Side-chain choices for a minibinder against ClpS

This site on the bacterial ATP-dependent Clp protease adaptor protein ClpS asks a binder to match several kinds of chemistry in a small space. One target helix presents acidic side chains, neutral amides and hydrophobic groups, while a neighboring strand offers backbone hydrogen-bond partners. A 75-residue minibinder meets this surface with its first and third helices. All structures and binding outcomes here are computed, not measured.

Target sequence: MSTREKTSEDLLVDEKLVSQKEIVLYNDDVNTFDHVIETLIYACEHTPEQAEQCSLIVHYNGKCTVKTGPYNDLKPRCTMLLDAGLNAEII

Starting binder: SRNAAEMEEIEMIARRQMKWAERLGAKRMARKFKKVLKKAQKILKRRKLPTAKEVPELMKELVDALIEWQKIQLR

Predicted starting complex, target first:
Amino acid sequence: MSTREKTSEDLLVDEKLVSQKEIVLYNDDVNTFDHVIETLIYACEHTPEQAEQCSLIVHYNGKCTVKTGPYNDLKPRCTMLLDAGLNAEII
Amino acid sequence: SRNAAEMEEIEMIARRQMKWAERLGAKRMARKFKKVLKKAQKILKRRKLPTAKEVPELMKELVDALIEWQKIQLR
């Protein structure tokens, strides 16, 4: 049994396969500013300043990346956003 | 008026974002938000109400700064 099955070079290749994804939040005309901010704080662990920033970018620019990271981290966060009635996806 | 309310909102947002950038030591971004803040304050202090052109022009400056600030923080 080889002790070198998982080398640092294999980890580097695996790192490329576990590329960062993005949660993108899209503007909608249903949810209030306060609801979007509160949800971002909980789901994406934003500070109040980050949530304000993202909500304004979404409102005036149409969309905003609200979190980046590996898919396994983003999936539950995106689910929380969708469950709150926001329009979000992982790309 | 609606323009006055919107200009007051720009002032409030710029102030919060400026202070946040200052806390993180992001002096260049803090200066950008301070510039927006000072423009809003100057308009709000004068006798004439903010015009319909001034609000979207300053809002665009604010939103452009917000986008730049976010990209720095995400990277």

Each variant is built on the baseline, the best design so far, and compared with it. Replacements are always in the binder.

V63W puts tryptophan in place of a helix 3 valine that rests against target Tyr60. It leaves the design a far weaker predicted binder. The model cannot place this variant on the target with confidence, so its contacts are unknown. A reasonable inference is that the indole ring is too large for the space valine fills.

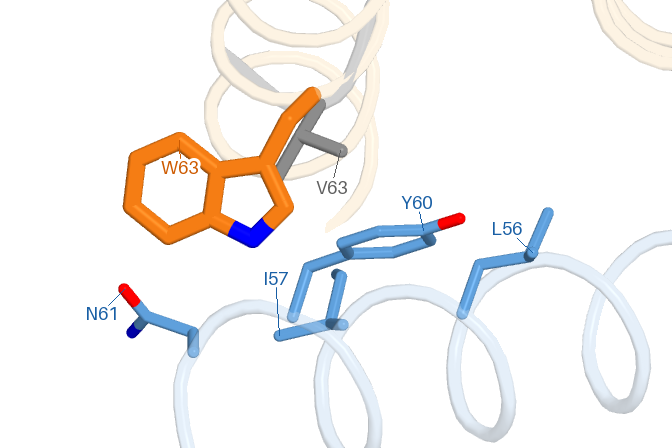
V63W laid onto the baseline's pose near target Leu56, Ile57, Tyr60 and Asn61, with the old side chain gray, the new one orange and target residues blue. These views use one predicted model apiece and draw its polar contacts as dashes; the description keeps to bonds found in a majority of the models.

M59W changes a methionine one turn earlier on helix 3, also in contact with target Tyr60. It makes little difference to predicted binding, and Met59 stays. The tryptophan keeps that contact and reaches target Leu56 as well, so there seems to be room for bulk here but no reward for it.

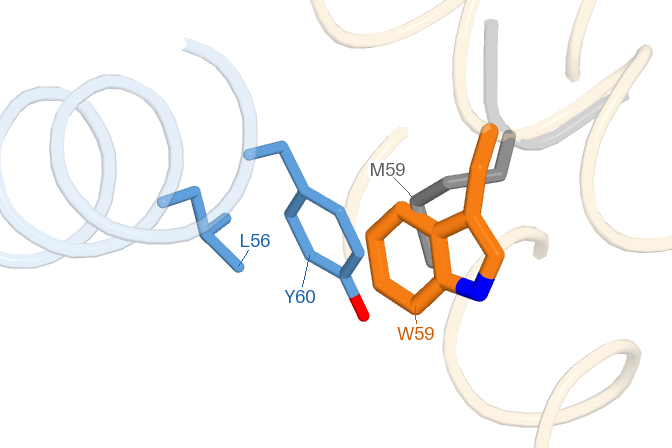
M59W beside target Leu56 and Tyr60.

I67W replaces the helix 3 isoleucine that lies against target Ile57 and Asn61. The predicted outcome is no real change in affinity, and the baseline stands. Tryptophan retains only the Ile57 contact, which suggests that packing against Asn61 is dispensable.

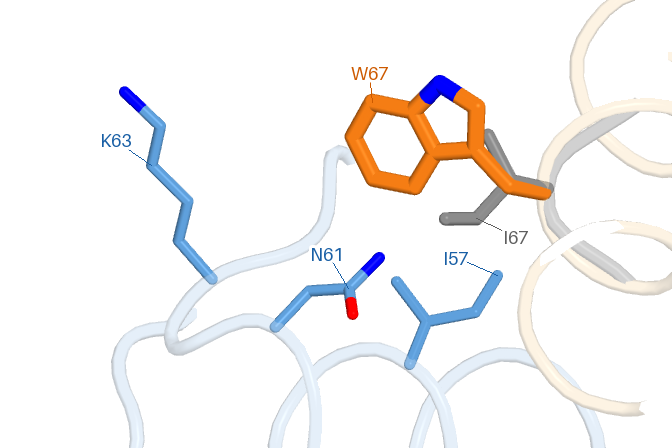
I67W with target Ile57, Asn61 and Lys63.

I13R introduces a positive charge on helix 1, where isoleucine touches target Leu56. Per the model, binding moves neither up nor down, so the replacement is dropped. Arginine still touches Leu56 and adds both packing and a salt bridge with target Glu52. The ion pair may only just repay the cost of taking the charges partly out of water.

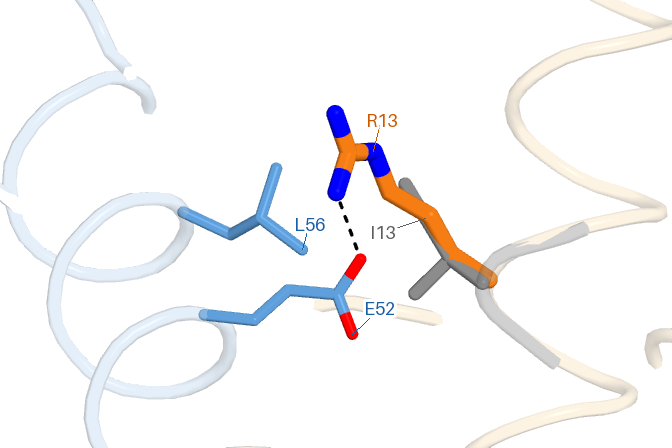
I13R near target Glu52 and Leu56.

R23N/Q73M alters two polar contacts: the salt bridge from Arg23 on helix 1 to target Glu49, and the hydrogen bond from Gln73 on helix 3 to target Gln53. The pair leaves the binder's modelled hold about as it was and is not kept. Asn23 has no lasting partner on the target, and Met73 only grazes target Gln50. Neither original bond appears essential.

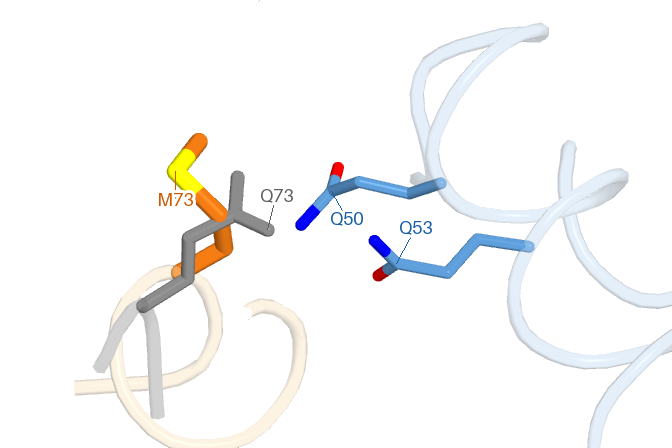
Q73M with target Gln50 and Gln53.

W20R replaces a helix 1 tryptophan that spreads across target Glu49, Gln50 and Gln53. In predicted binding the variant is essentially unchanged, and Trp20 stays. Arginine lies against Glu49 alone, and binder Gln70 also loses its packing with target Gln53. The broad contact between the ring and these polar residues apparently contributes less than its area suggests.

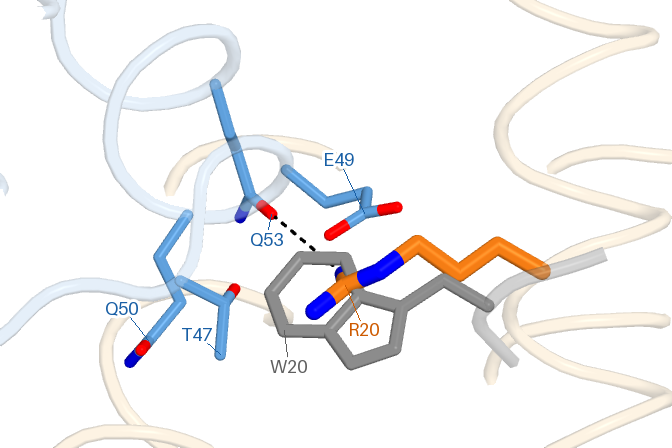
W20R near target Thr47, Glu49, Gln50 and Gln53.

L66K puts lysine where a helix 3 leucine meets target Ile57. It leaves a much weaker binder in the prediction, with no reliable bound arrangement to inspect. The likely cause is the charge: an ammonium group pressed against a hydrophobic side chain gives up water and gets little back.

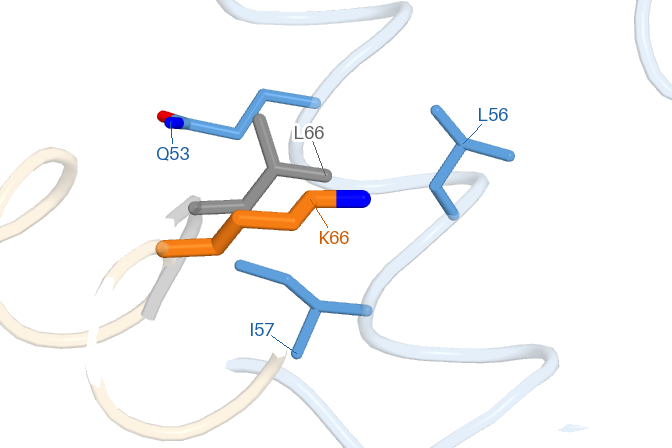
L66K with target Gln53, Leu56 and Ile57.

R23M/I67E changes the arginine paired with target Glu49 and the isoleucine touching target Ile57 and Asn61. Together they are expected to have little effect on binding, and neither is carried forward. Met23 makes no stable target contact, while Glu67 stays against Ile57 and hydrogen-bonds to Asn61. Position 67 may tolerate a charge because the methylene groups can pack while the carboxylate finds a polar partner.

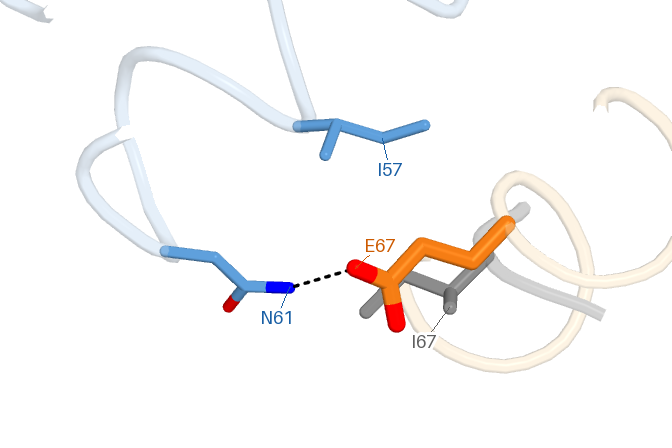
I67E beside target Ile57 and Asn61.

R23K keeps the positive charge of the residue that forms the salt bridge to target Glu49. The expected result is about the same affinity, so the baseline holds. Lysine does not settle into any target contact, again suggesting that this bridge is worth little.

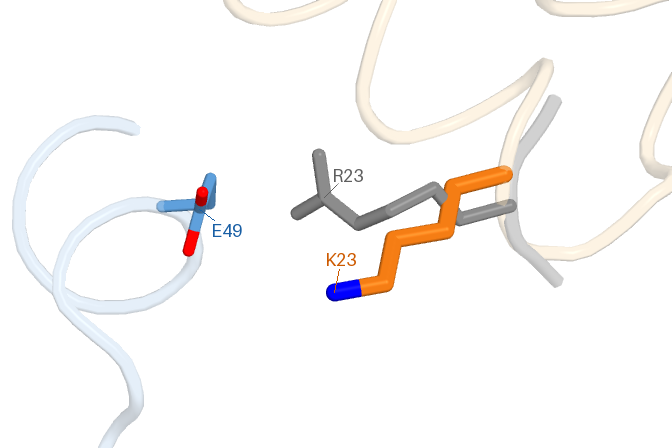
R23K and target Glu49.

L66Q exchanges the leucine against target Ile57 for a neutral amide. Computed binding stays about level with the baseline, and Leu66 remains. Glutamine lies along target Gln53, Leu56 and Ile57, with a backbone hydrogen bond to Gln53. Since a polar side chain is accepted, charge becomes the more plausible explanation for the lysine result.

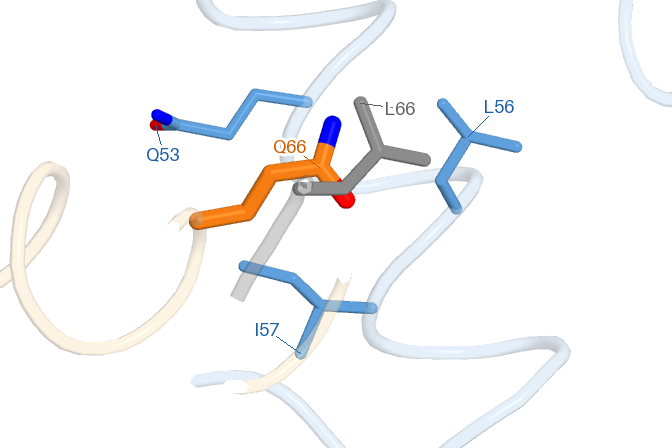
L66Q among target Gln53, Leu56 and Ile57.

R23P puts proline into helix 1 in place of the arginine that pairs with target Glu49. It leaves the predicted grip much as before and is not adopted. Proline has no persistent contact with the target. It usually disturbs a helix, but any disturbance here seems to matter little to the modelled interface.

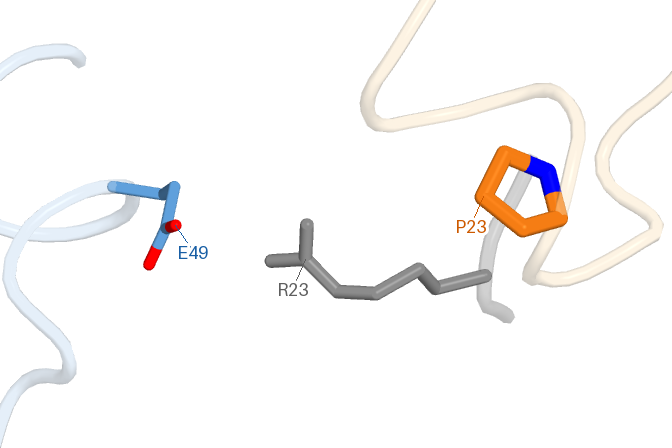
R23P and target Glu49.

Q70N removes a methylene from a helix 3 glutamine that touches target Gln53, Cys54 and Ile57 and hydrogen-bonds to the backbone of target Thr65. Binding-wise, the variant is predicted to be improved, and it becomes the baseline. Asn70 keeps only the Ile57 contact in this structure, so the contacts do not explain the gain. Perhaps the shorter amide is easier to accommodate.

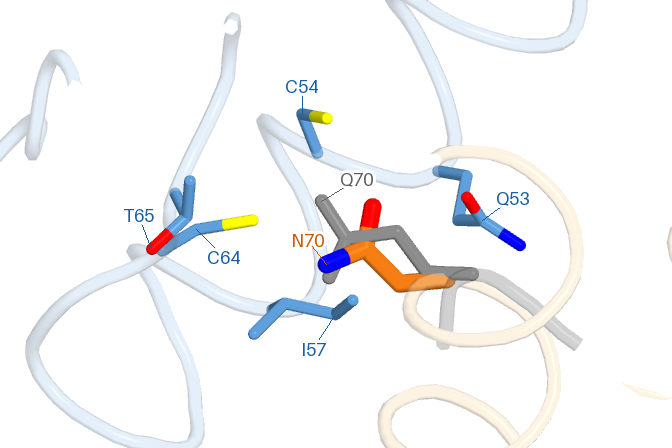
Q70N with target Gln53, Cys54, Ile57, Cys64 and Thr65.

Q17L/I67M replaces a helix 1 glutamine that brushes target Gln53 and Leu56, along with the isoleucine against target Ile57 and Asn61. The pair leaves an about equally good predicted binder and is set aside. Leu17 only skims Gln53, Met67 keeps both of the isoleucine's partners, and binder Leu66 gains contact with target Gln53. Neither new side chain finds a new partner, which may be why so little changes.

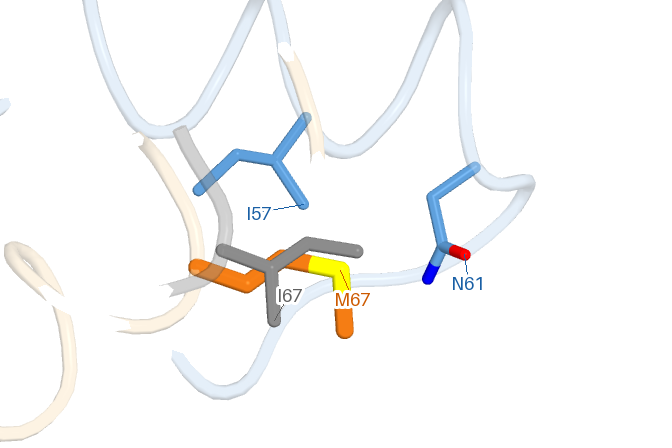
I67M beside target Ile57 and Asn61.

I13Y places an aromatic ring where isoleucine, in the current baseline, touches target Leu56 and Tyr60. It is predicted to improve binding, and it joins Q70N in the baseline. Tyr13 lies against target Glu52 and Leu56. Elsewhere, binder Gln17 gains a hydrogen bond to the backbone of target Glu49, while target Gln53 picks up packing from binder Leu66 and a hydrogen bond from binder Asn70. A flat ring with a polar tip may suit this boundary between acidic and hydrophobic surface. Arginine reached the same partners in an earlier baseline without benefit, so shape or the accompanying adjustments may be what counts.

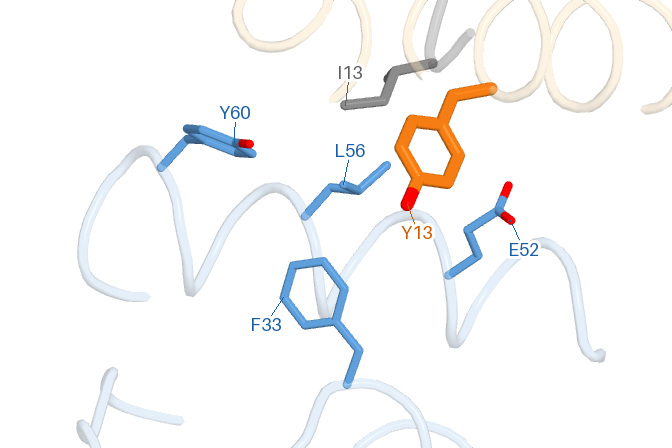
I13Y with target Phe33, Glu52, Leu56 and Tyr60.

R16K/L66M changes the helix 1 arginine that forms a salt bridge with target Glu52, and the leucine now touching target Gln53, Leu56 and Ile57. Per the model, binding moves upward, and both replacements enter the baseline. Lys16 preserves the bridge, and Met66 keeps the leucine's partners while adding a backbone hydrogen bond to Gln53. Binder Gln17 shifts its hydrogen bond from target Glu49 to Gln53, and binder Asn70 loses its bond to Gln53. Flexible methionine may follow the surface more closely, but neither replacement is tested alone, so the credit belongs to the pair.

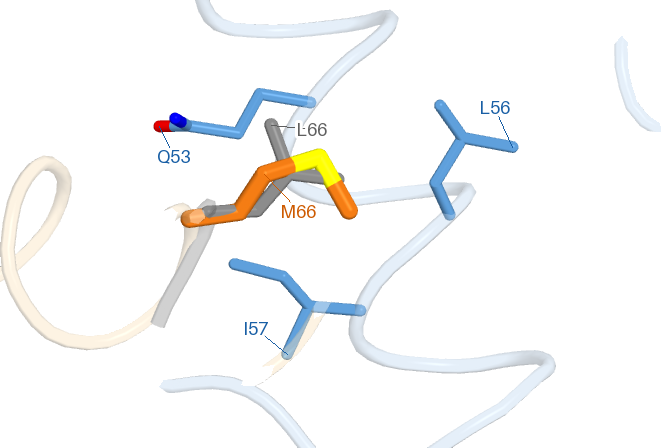
L66M among target Gln53, Leu56 and Ile57.

M66N/N70H replaces the methionine spanning target Gln53, Leu56 and Ile57, and the asparagine that touches Ile57 and by now hydrogen-bonds to the backbone of target Thr65. It leaves the computed hold far looser and is rejected. Asn66 loses Leu56 but keeps the other contacts, while His70 retains the asparagine's contacts and adds target Cys54 and Cys64. Too little reach at 66, crowding at 70, or both could be responsible.

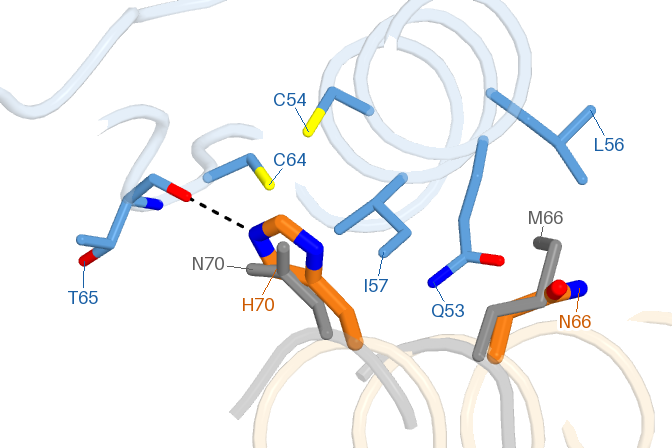
M66N/N70H with target Gln53, Cys54, Leu56, Ile57, Cys64 and Thr65.

M66V puts a short, branched side chain in place of that same methionine on target Gln53, Leu56 and Ile57. Predicted binding is severely impaired, so Met66 stays. Valine touches Gln53 and Ile57 but loses Leu56 and the backbone hydrogen bond. Binder Asn70 also gives up its bond to target Thr65 for packing and a hydrogen bond with Gln53. Hydrophobicity alone seems insufficient here: length probably matters, and valine's poorer fit to a helix may add to the cost.

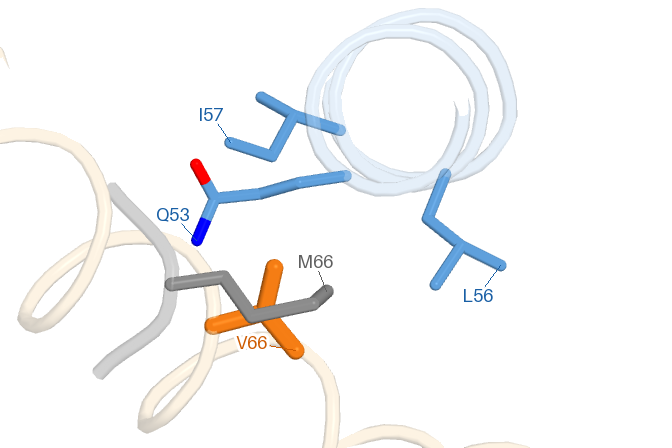
M66V near target Gln53, Leu56 and Ile57.

K16M removes the charge from the lysine paired with target Glu52. It leaves a binder of much the same predicted strength, and Lys16 is retained. Methionine makes only glancing contact with Glu52, so this salt bridge also looks optional. That hints, without proving it, that Met66 matters more than Lys16 in their joint gain.

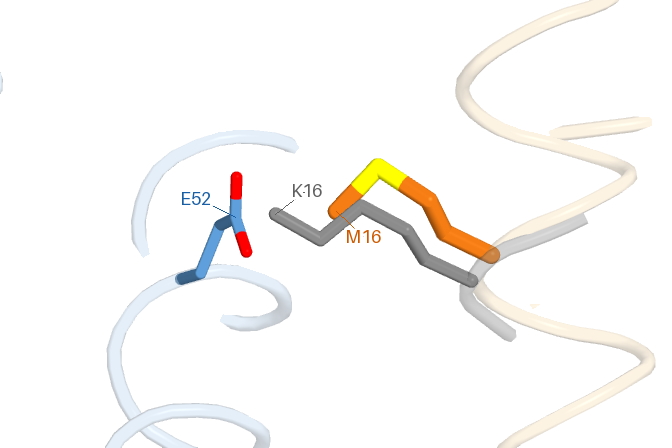
K16M and target Glu52.

The best design overall is I13Y/R16K/L66M/Q70N. It is predicted to bind far better than the starting binder, and its interface is modelled with confidence.

Final binder: SRNAAEMEEIEMYARKQMKWAERLGAKRMARKFKKVLKKAQKILKRRKLPTAKEVPELMKELVDAMIEWNKIQLR

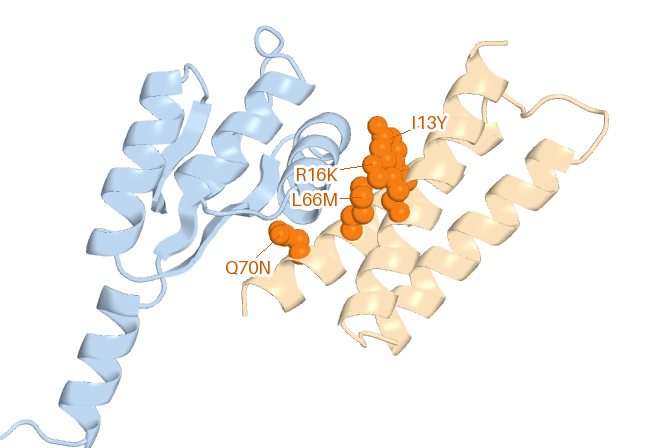
The whole final complex, with the target pale blue, the binder pale orange and the side chains that differ from the start as orange spheres.

The predictions favor a binder whose helix 3 fits closely over target Leu56, Ile57 and Tyr60, with binder positions 63 and 66 the most sensitive of those tested. Position 63 does well with a compact valine. Position 66 calls for an uncharged side chain with enough reach: leucine and glutamine both serve, and the best design has methionine. Asparagine is preferred to glutamine at 70, near the target strand, and tyrosine is preferred at 13, over target Glu52 and Leu56. Binder Leu74 lies against target Thr65, Lys67 and Thr68 in the final complex, but its importance is untested.

Binder positions 16, 17, 20, 23, 59, 67 and 73 tolerate the replacements tried, some only in pairs, and salt bridges to target Glu49 and Glu52 appear to add little predicted affinity. The choices to avoid are tryptophan at 63, lysine or valine at 66, and asparagine at 66 combined with histidine at 70.